# Shaping a helical minibinder to a bacterial cupin

The surface this binder covers is a patch of loops and strands on a bacterial protein of the quercetin dioxygenase-like cupin family. It is largely polar, with acidic and basic side chains close together. The binder, 87 residues long, lays two helices across it.

Target sequence: MPDVATALANVPDHEIEQTSWGRLVWMVSGRLGNSTTMTVGRCYIEPGQHNPRHYHPNCDEVLHVLRGTIEHSFDDDSVRMSAGDTISIPQGVFHNARNVGPDTAVFVISFSSADRQVVGED

Starting binder: GYTEADIAALKARIKELWAQQRGLQRQKQAIHQQIEALKRAGPTGENQRRIAELKAQMAGINAVDMVVGQELERVFAELKQAKRELQ

Computed backbone of the complex, before any changes:
């Protein structure tokens, strides 16, 4: 039987990845023990900052903007996104987000694997 | 009007700008790691002075990275225009 207490995400401090550009808060993953098929996190990018371009070799990603404005690269193209916008990023597509607004940009990121893999652009 | 060679040049420019951002990002990450290590080592006067120096370096790198980002916006806008006109 599913157990609601383990189903509700409880993010310990060590699942908050601090970076030079912001932070990643992991809420659902195989490592957390609350999914065998998905990863879900929340990403914070500070004004004028960006995460590195990368792709996922083993999963698709869905990114939904909660707050702020980003320029989101997608292979050799890009698109402007703001609160309420969603993008589906297929496995293997290089991408990143650059915060072009004055406030912290916040978005939910979800992945079709419990063990999200990342390959950086060299 | 725009040509296929113009589109290729704009794409090459974007890749150059992304490469510049990758280099800047690596520098920022290295500085961030140094700051975090000094914070863990404790709040000595020397550690605080070194953190302040590293934050000043970070601010300089951030300023350059923002200029590169602005140029990326301009080049992407031009590339999108060029693709529309050649359709």
């Amino acid at each position: 039987m599913p157990d609601v207490a383990t189903a509700l995400a409880n993010v310990p401090d060590h699942e908050i990845e601090q970076t030079s550009w912001g932070r990643l808060v992991w809420m659902v993953s195989g490592r957390l023990g609350n999914s065998t098929t998905m990863t879900v996190g929340r990403c914070y990018i500070e004004p004028g900052q960006h995460n590195p371009r990368h792709y996922h070799p083993n999963c698709d990603e869905v990114l939904h903007v909660l707050r702020g404005t980003i320029e989101h690269s997608f292979d050799d193209d890009s698109v402007r996104m703001s609160a309420g916008d969603t993008i589906s990023i297929p496995q293997g597509v290089f991408h990143n987000a650059r915060n072009v607004g004055p406030d912290t940009a916040v978005f939910v990121i979800s992945f079709s694997s419990a063990d999200r893999q990342v390959v950086g652009e060299d | 009007g725009y040509t296929e060679a113009d589109i290729a040049a704009l794409k090459a420019r974007i890749k150059e700008l992304w490469a510049q951002q990758r280099g800047l990002q690596r520098q920022k990450q290295a500085i961030h790691q140094q700051i975090e290590a000094l914070k863990r080592a404790g709040p000595t006067g020397e550690n605080q002075r070194r953190i302040a120096e590293l934050k000043a370096q970070m601010a300089g790198i951030n300023a350059v990275d923002m200029v590169v980002g602005q140029e990326l916006e301009r080049v992407f806008a031009e590339l999108k225009q060029a693709k529309r006109e050649l359709q």

Every structure here is predicted, and every change in binding is a computer model's judgment of those structures, not a measurement. Each design adds mutations to the best binder so far, called the reference, and is compared with it. Mutations are always in the binder.

## Design 1

What does Arg22→Phe + Asn62→Phe + Glu73→Asp do to the starting binder? The design ranks far worse, and the model cannot place it reliably.

In the reference, Arg22 on the first helix forms a salt bridge with target Glu121. On the second helix, Asn62 hydrogen-bonds to target Gln49, and Glu73 pairs with target Arg80 and Arg98. Phenylalanine can make neither polar link, and aspartate has less reach than glutamate, so any of these mutations could be responsible.

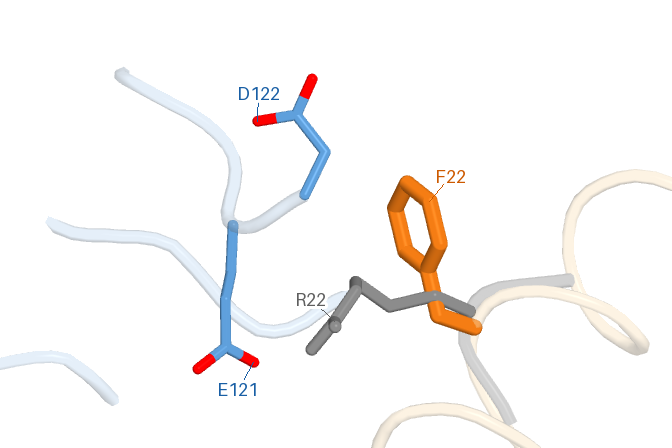
Arg22→Phe beside target Glu121 and Asp122, with the old side chain in gray, the new one in orange and target residues in blue. Each close-up shows one of several predicted models, with close polar atoms joined by dashes; the text goes by what most predictions agree on, which may be fewer bonds.

## Design 2

How does Arg22→Lys + Asp65→Leu + Glu73→Gln fare? Predicted binding is greatly reduced, with no dependable pose.

Lysine keeps the charge at position 22 but lacks arginine's broad hydrogen-bonding head. Leucine cannot reproduce the hydrogen bond from Asp65, on the second helix, to target His50, and glutamine removes the charge facing the target's arginines.

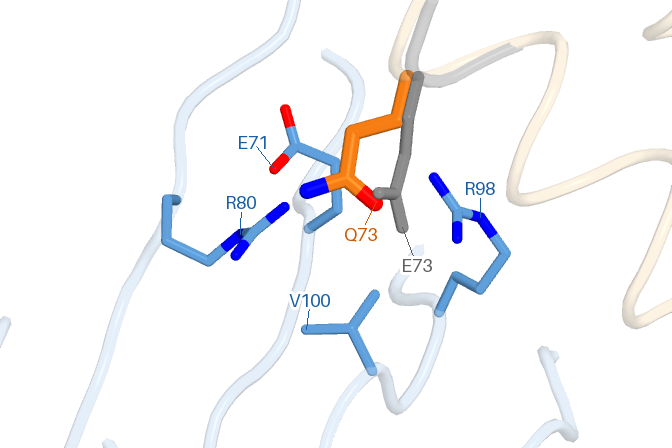
Glu73→Gln, overlaid on the reference pose, near target Glu71, Arg80, Arg98 and Val100.

## Design 3

And Arg26→Lys + Met66→Glu + Phe76→Met? This combination underperforms badly in silico, leaving the binder's placement uncertain.

In the reference, Arg26 has no stable target contact, Met66 only grazes target Gly48, and Phe76, farther along the second helix, rests against target Asp77 and Ser78. These modest contacts do not explain so large a drop.

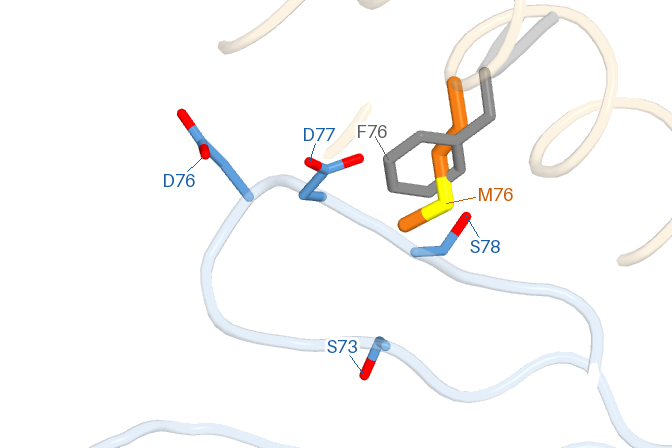
Phe76→Met near target Ser73, Asp76, Asp77 and Ser78.

## Design 4

Where does Asp65→Gln + Glu73→Ile + Leu79→Val rank? Far worse than the reference, and again no pose is convincing.

Glutamine changes the length and charge of the side chain that bonds to target His50. Isoleucine cannot form the salt bridges of Glu73, while Leu79 has only a marginal contact with target Asp76 to lose. Isoleucine and valine also branch near the backbone, which helices tend to disfavor.

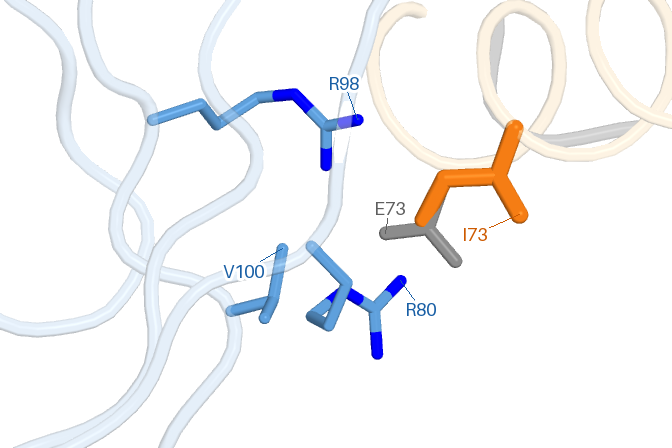
Glu73→Ile, overlaid on the reference pose, near target Arg80, Arg98 and Val100.

## Design 5

What follows from Lys28→Arg + Glu73→Val + Leu79→Phe? Predicted binding falls sharply, and the model finds no trustworthy arrangement.

Lys28, on the first helix, hydrogen-bonds to target Gln49, a bond the bulkier arginine might not preserve. Valine strips the charge from position 73, and phenylalanine adds bulk near target Asp76. Their effects cannot be separated.

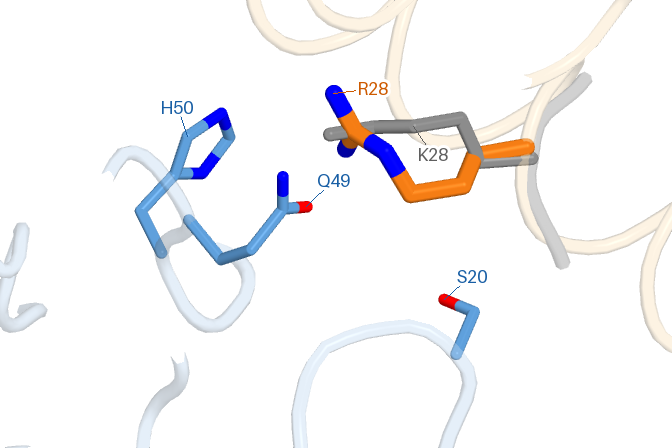
Lys28→Arg near target Ser20, Gln49 and His50.

## Design 6

How does Gln29→Glu + Gly69→Phe + Glu73→Met compare? It ranks better and becomes the reference.

Gly69 hardly reaches target Arg98, whereas Phe69 lies against target Glu71, Arg98 and Val100. The ring plausibly fills vacant space, since even charged residues offer carbon atoms to pack against. Met73 gives up the old salt bridges and leans on target Glu71. Glu29 keeps a hydrogen bond to target Ser20, though not the one to its backbone.

Elsewhere, binder Asp65 gains a salt bridge with target Arg98, and binder Lys80 gains one with target Asp77. Arg22 adds a hydrogen bond to the backbone of target Glu121, while binder Trp18 leaves target Asp76. The credit belongs to the whole combination, but an acid at position 73 is evidently dispensable in this setting.

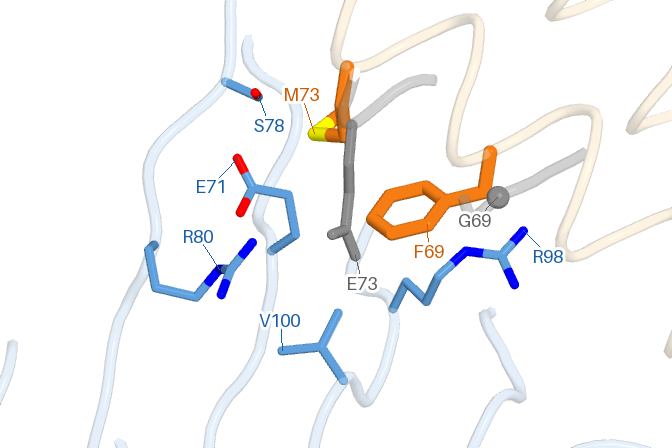
Glu73→Met and Gly69→Phe near target Glu71, Ser78, Arg80, Arg98 and Val100.

## Design 7

What comes of Lys11→Glu + Arg22→Phe + Leu79→Ala? The design underperforms the new reference by a wide margin.

Phe22 still sits against target Glu121 and Asp122, but arginine's salt bridge and backbone hydrogen bond are gone. Positions 11 and 79 lose their faint contacts with target Asp76. New packing by binder Ile14 on target Asp76 and binder Gln25 on target Pro52 does not compensate. A likely lesson is that covering an acidic patch cannot replace pairing with its charge.

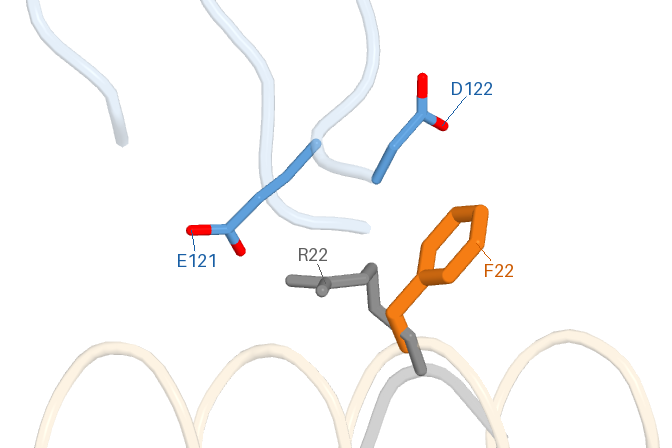
Arg22→Phe beside target Glu121 and Asp122.

## Design 8

Does Asp65→Leu + Met73→Arg + Lys80→Arg change the ranking? Yes, it ranks far worse, without a reliable pose.

Leucine can keep neither of Asp65's links, to target His50 and Arg98. Position 73 trades methionine's packing for a positive charge near the target's arginines, which may repel it. Arginine at binder position 80 could in principle still pair with target Asp77.

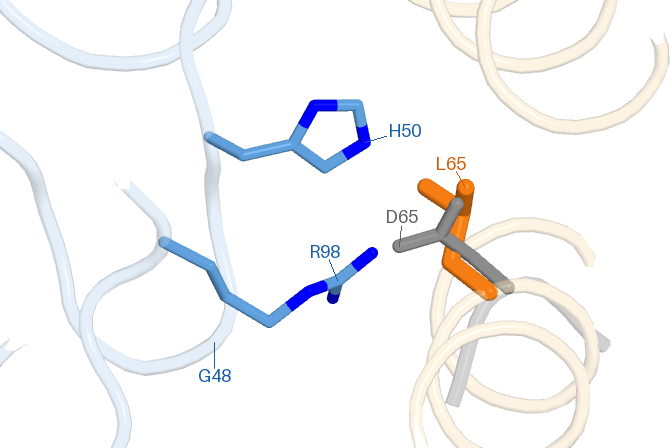
Asp65→Leu, overlaid on the reference pose, near target Gly48, His50 and Arg98.

## Design 9

What about Lys11→Arg + Arg22→Met? Predicted binding is reduced.

Arg11 turns a glancing contact with target Asp76 into a salt bridge. Met22, however, abandons target Glu121 and Asp122 and settles against target Pro52. One salt bridge is gained and another lost, suggesting that the interactions of Arg22 are worth more.

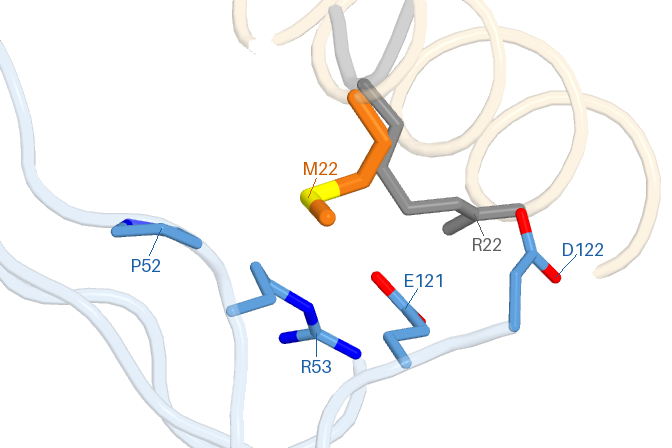
Arg22→Met near target Pro52, Arg53, Glu121 and Asp122.

## Design 10

How does the model judge Ile14→Ala + Asp65→Arg + Lys83→Gln? It ranks the design far worse and cannot settle on a pose.

Ile14 merely brushes target Asp76, and Lys83 has no persistent target contact. That makes the charge reversal at position 65 the leading suspect, because it would put an arginine opposite target Arg98.

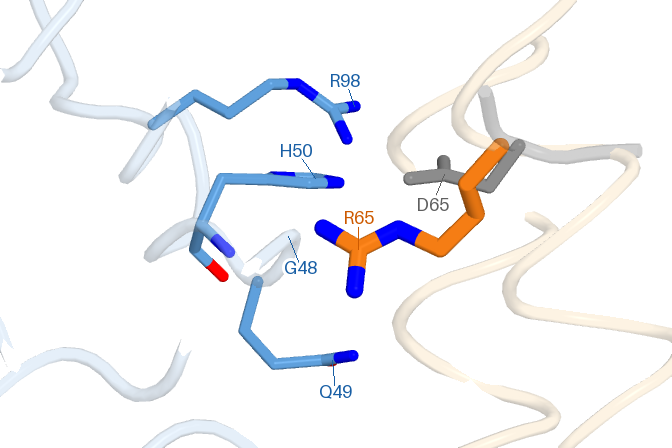
Asp65→Arg, overlaid on the reference pose, near target Gly48, Gln49, His50 and Arg98.

## Design 11

What happens with Asp65→Thr + Lys83→Arg? Predicted binding drops steeply, and the complex is poorly defined.

Threonine can hydrogen-bond, but it is short and uncharged, so it cannot replace the salt bridge to target Arg98. Since the other mutation is conservative and away from any lasting contact, Asp65 probably matters for more than its polarity.

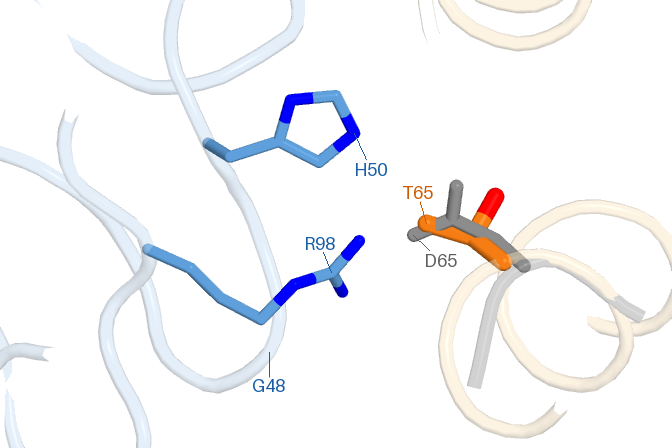
Asp65→Thr, overlaid on the reference pose, near target Gly48, His50 and Arg98.

## Design 12

Where does Gln21→Phe + Glu29→Leu + Lys83→Leu land? It heavily underperforms in silico, with no credible placement.

Binder Gln21, on the first helix, lies against target His50, where a rigid ring may be hard to fit. Leucine at position 29 cannot hydrogen-bond to target Ser20. Either change could outweigh that at the peripheral position 83.

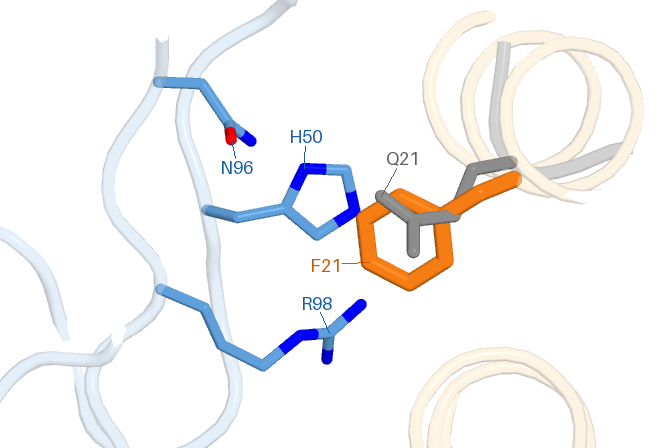
Gln21→Phe, overlaid on the reference pose, near target His50, Asn96 and Arg98.

## Design 13

What is the effect of Gln21→Asn + Arg22→Glu + Gln25→Ala? The design ranks far worse, and its pose is unresolved.

Glutamate at position 22 would face the like charges of target Glu121 and Asp122. Alanine cannot make Gln25's hydrogen bonds to the side chain and backbone of target His50, and the shorter Asn21 may lose touch with that same histidine.

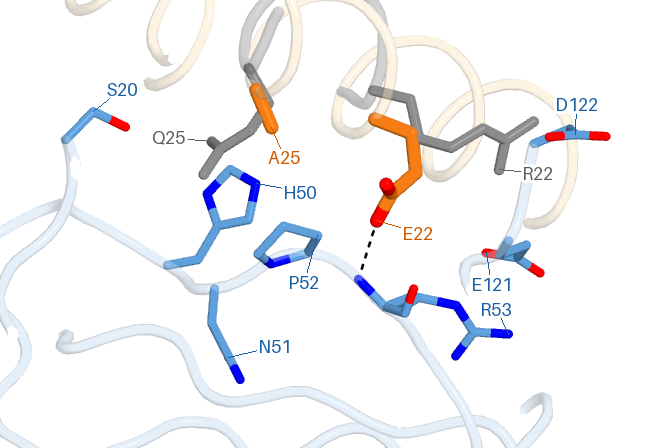
Arg22→Glu and Gln25→Ala near target Ser20, His50, Pro52, Arg53, Glu121 and Asp122.

## Design 14

And Glu29→Lys + Asp65→Ala? Predicted binding is much reduced, with no firm pose to inspect.

Alanine removes the carboxylate linking target His50 and Arg98. Lysine's amine only donates hydrogen bonds, so it cannot take glutamate's role as an acceptor at target Ser20. Each helix may lose an anchor.

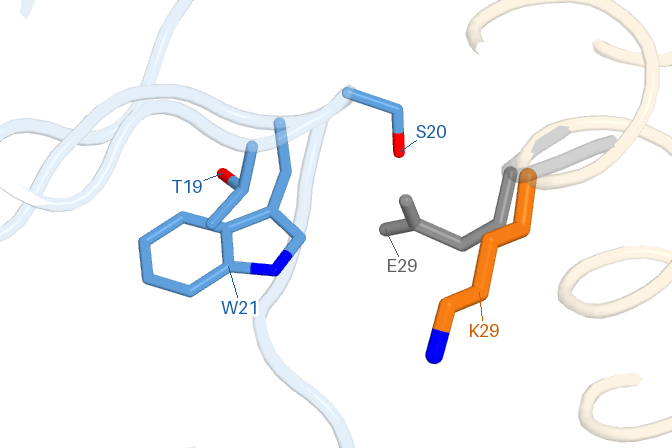
Glu29→Lys, overlaid on the reference pose, near target Thr19, Ser20 and Trp21.

## Design 15

How does Ile14→Leu + Met66→Tyr fare? It outperforms the reference in silico and replaces it.

Leu14 packs against target Asp76, which isoleucine only skims, and binder Lys11 gains packing there too. Tyr66 just reaches target Arg98, where methionine has no stable contact. Leucine's different branching may fit this edge more closely, though tyrosine's share of the gain is unknown.

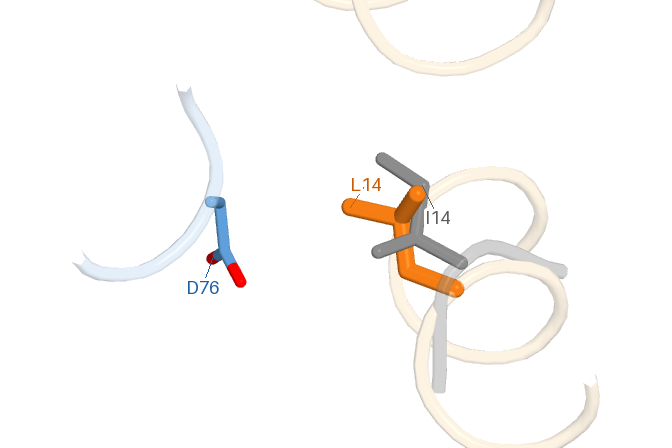
Ile14→Leu beside target Asp76.

## Design 16

What does Glu29→Thr + Phe76→Thr bring? It ranks far worse, and the model cannot position it with confidence.

In the reference, Glu29 hydrogen-bonds to both the side chain and backbone of target Ser20, and Phe76 covers target Asp76, Asp77 and Ser78. Threonine may be too short for either job, and it is less at home in a helix.

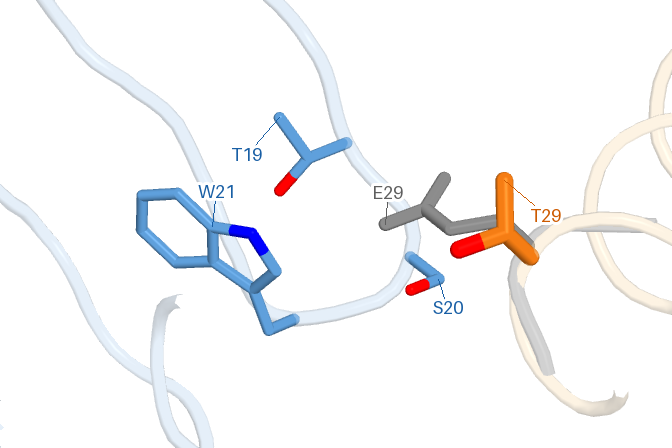
Glu29→Thr, overlaid on the reference pose, near target Thr19, Ser20 and Trp21.

## Design 17

How does Gln21→Met + Gly60→Ala + Phe76→Met perform? Predicted binding is improved, and these mutations are carried forward.

Met21 keeps the packing on target His50. Met76 holds on to target Asp76 and Asp77 but lets go of Ser78. Ala60 stays clear of the target and may simply steady the second helix. Binder Trp18 gains contacts with target Ser73 and Asn96, while binder Lys11 loses its packing and salt bridge with target Asp76.

Phe76→Met also appears in design 3, so the outcome there probably reflects its companion mutations or the earlier background.

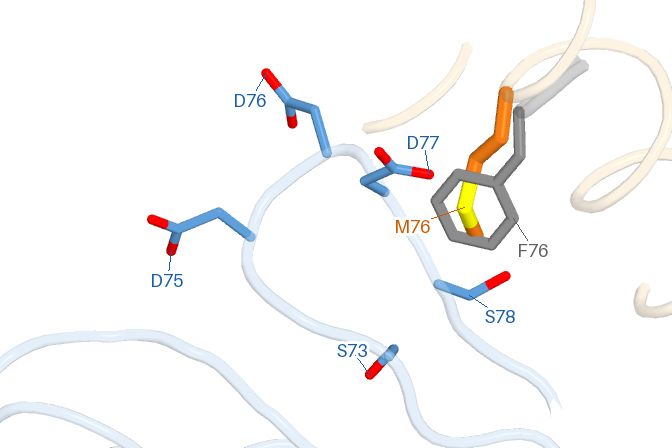
Phe76→Met near target Ser73, Asp75, Asp76, Asp77 and Ser78.

## Design 18

What results from Asp65→Tyr + Phe69→Trp? The design underperforms severely in silico and yields no reliable complex.

Tyrosine cannot form Asp65's salt bridge with target Arg98, and tryptophan may overfill the space Phe69 occupies beside target Glu71, Arg98 and Val100. Enlarged side chains a helical turn apart could also crowd each other.

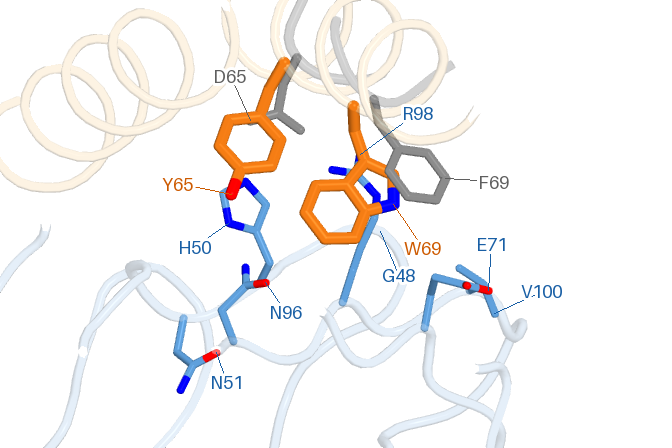
Phe69→Trp and Asp65→Tyr, overlaid on the reference pose, near target His50, Glu71, Arg98 and Val100.

## What this target wants from a binder

Design 17 is the best overall, combining its own mutations with those of designs 6 and 15. It ranks far better than the starting binder, and its interface is predicted with confidence.

Final binder: GYTEADIAALKARLKELWAQMRGLQRQKEAIHQQIEALKRAGPTGENQRRIAELKAQMAAINAVDYVVFQELMRVMAELKQAKRELQ

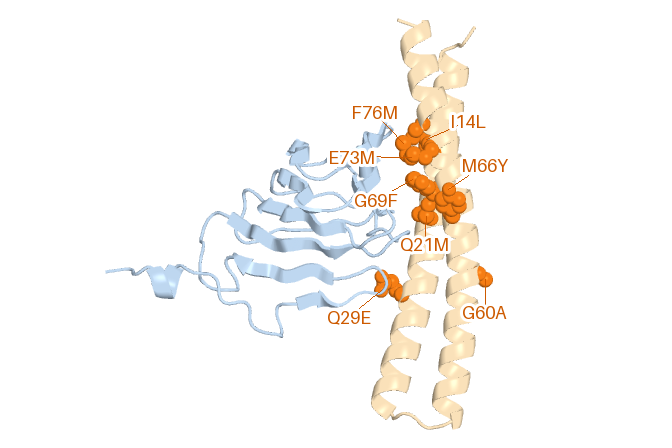
The final complex, with the target in pale blue, the binder in pale orange and side chains that differ from the start as orange spheres.

The predictions favor two charged anchors on the binder: Arg22 against target Glu121 and Asp122, and Asp65 between target His50 and Arg98. Every design replacing either ranks worse, although neither is ever mutated alone.

Around these anchors, the favored design keeps polar side chains that reach the target's loops. Binder Gln25 bonds to target His50, Lys28 and Asn62 to target Gln49, and Glu29 to target Ser20, while binder Lys80 pairs with target Asp77.

For packing, the predictions favor a phenylalanine at binder position 69, over target Glu71, Arg98 and Val100, and flexible methionines at 21, 73 and 76. Binder Leu14 and Leu79 rest against target Asp76, Trp18 spreads over target Arg53, Ser73, Asn96 and Glu121, and His32 covers target Thr19 and Ser20.

The predictions argue against neutralizing or reversing the anchors' charges. More tentatively, they disfavor short branched side chains at binder positions 29, 73 and 76, and larger rings at 21 and 69.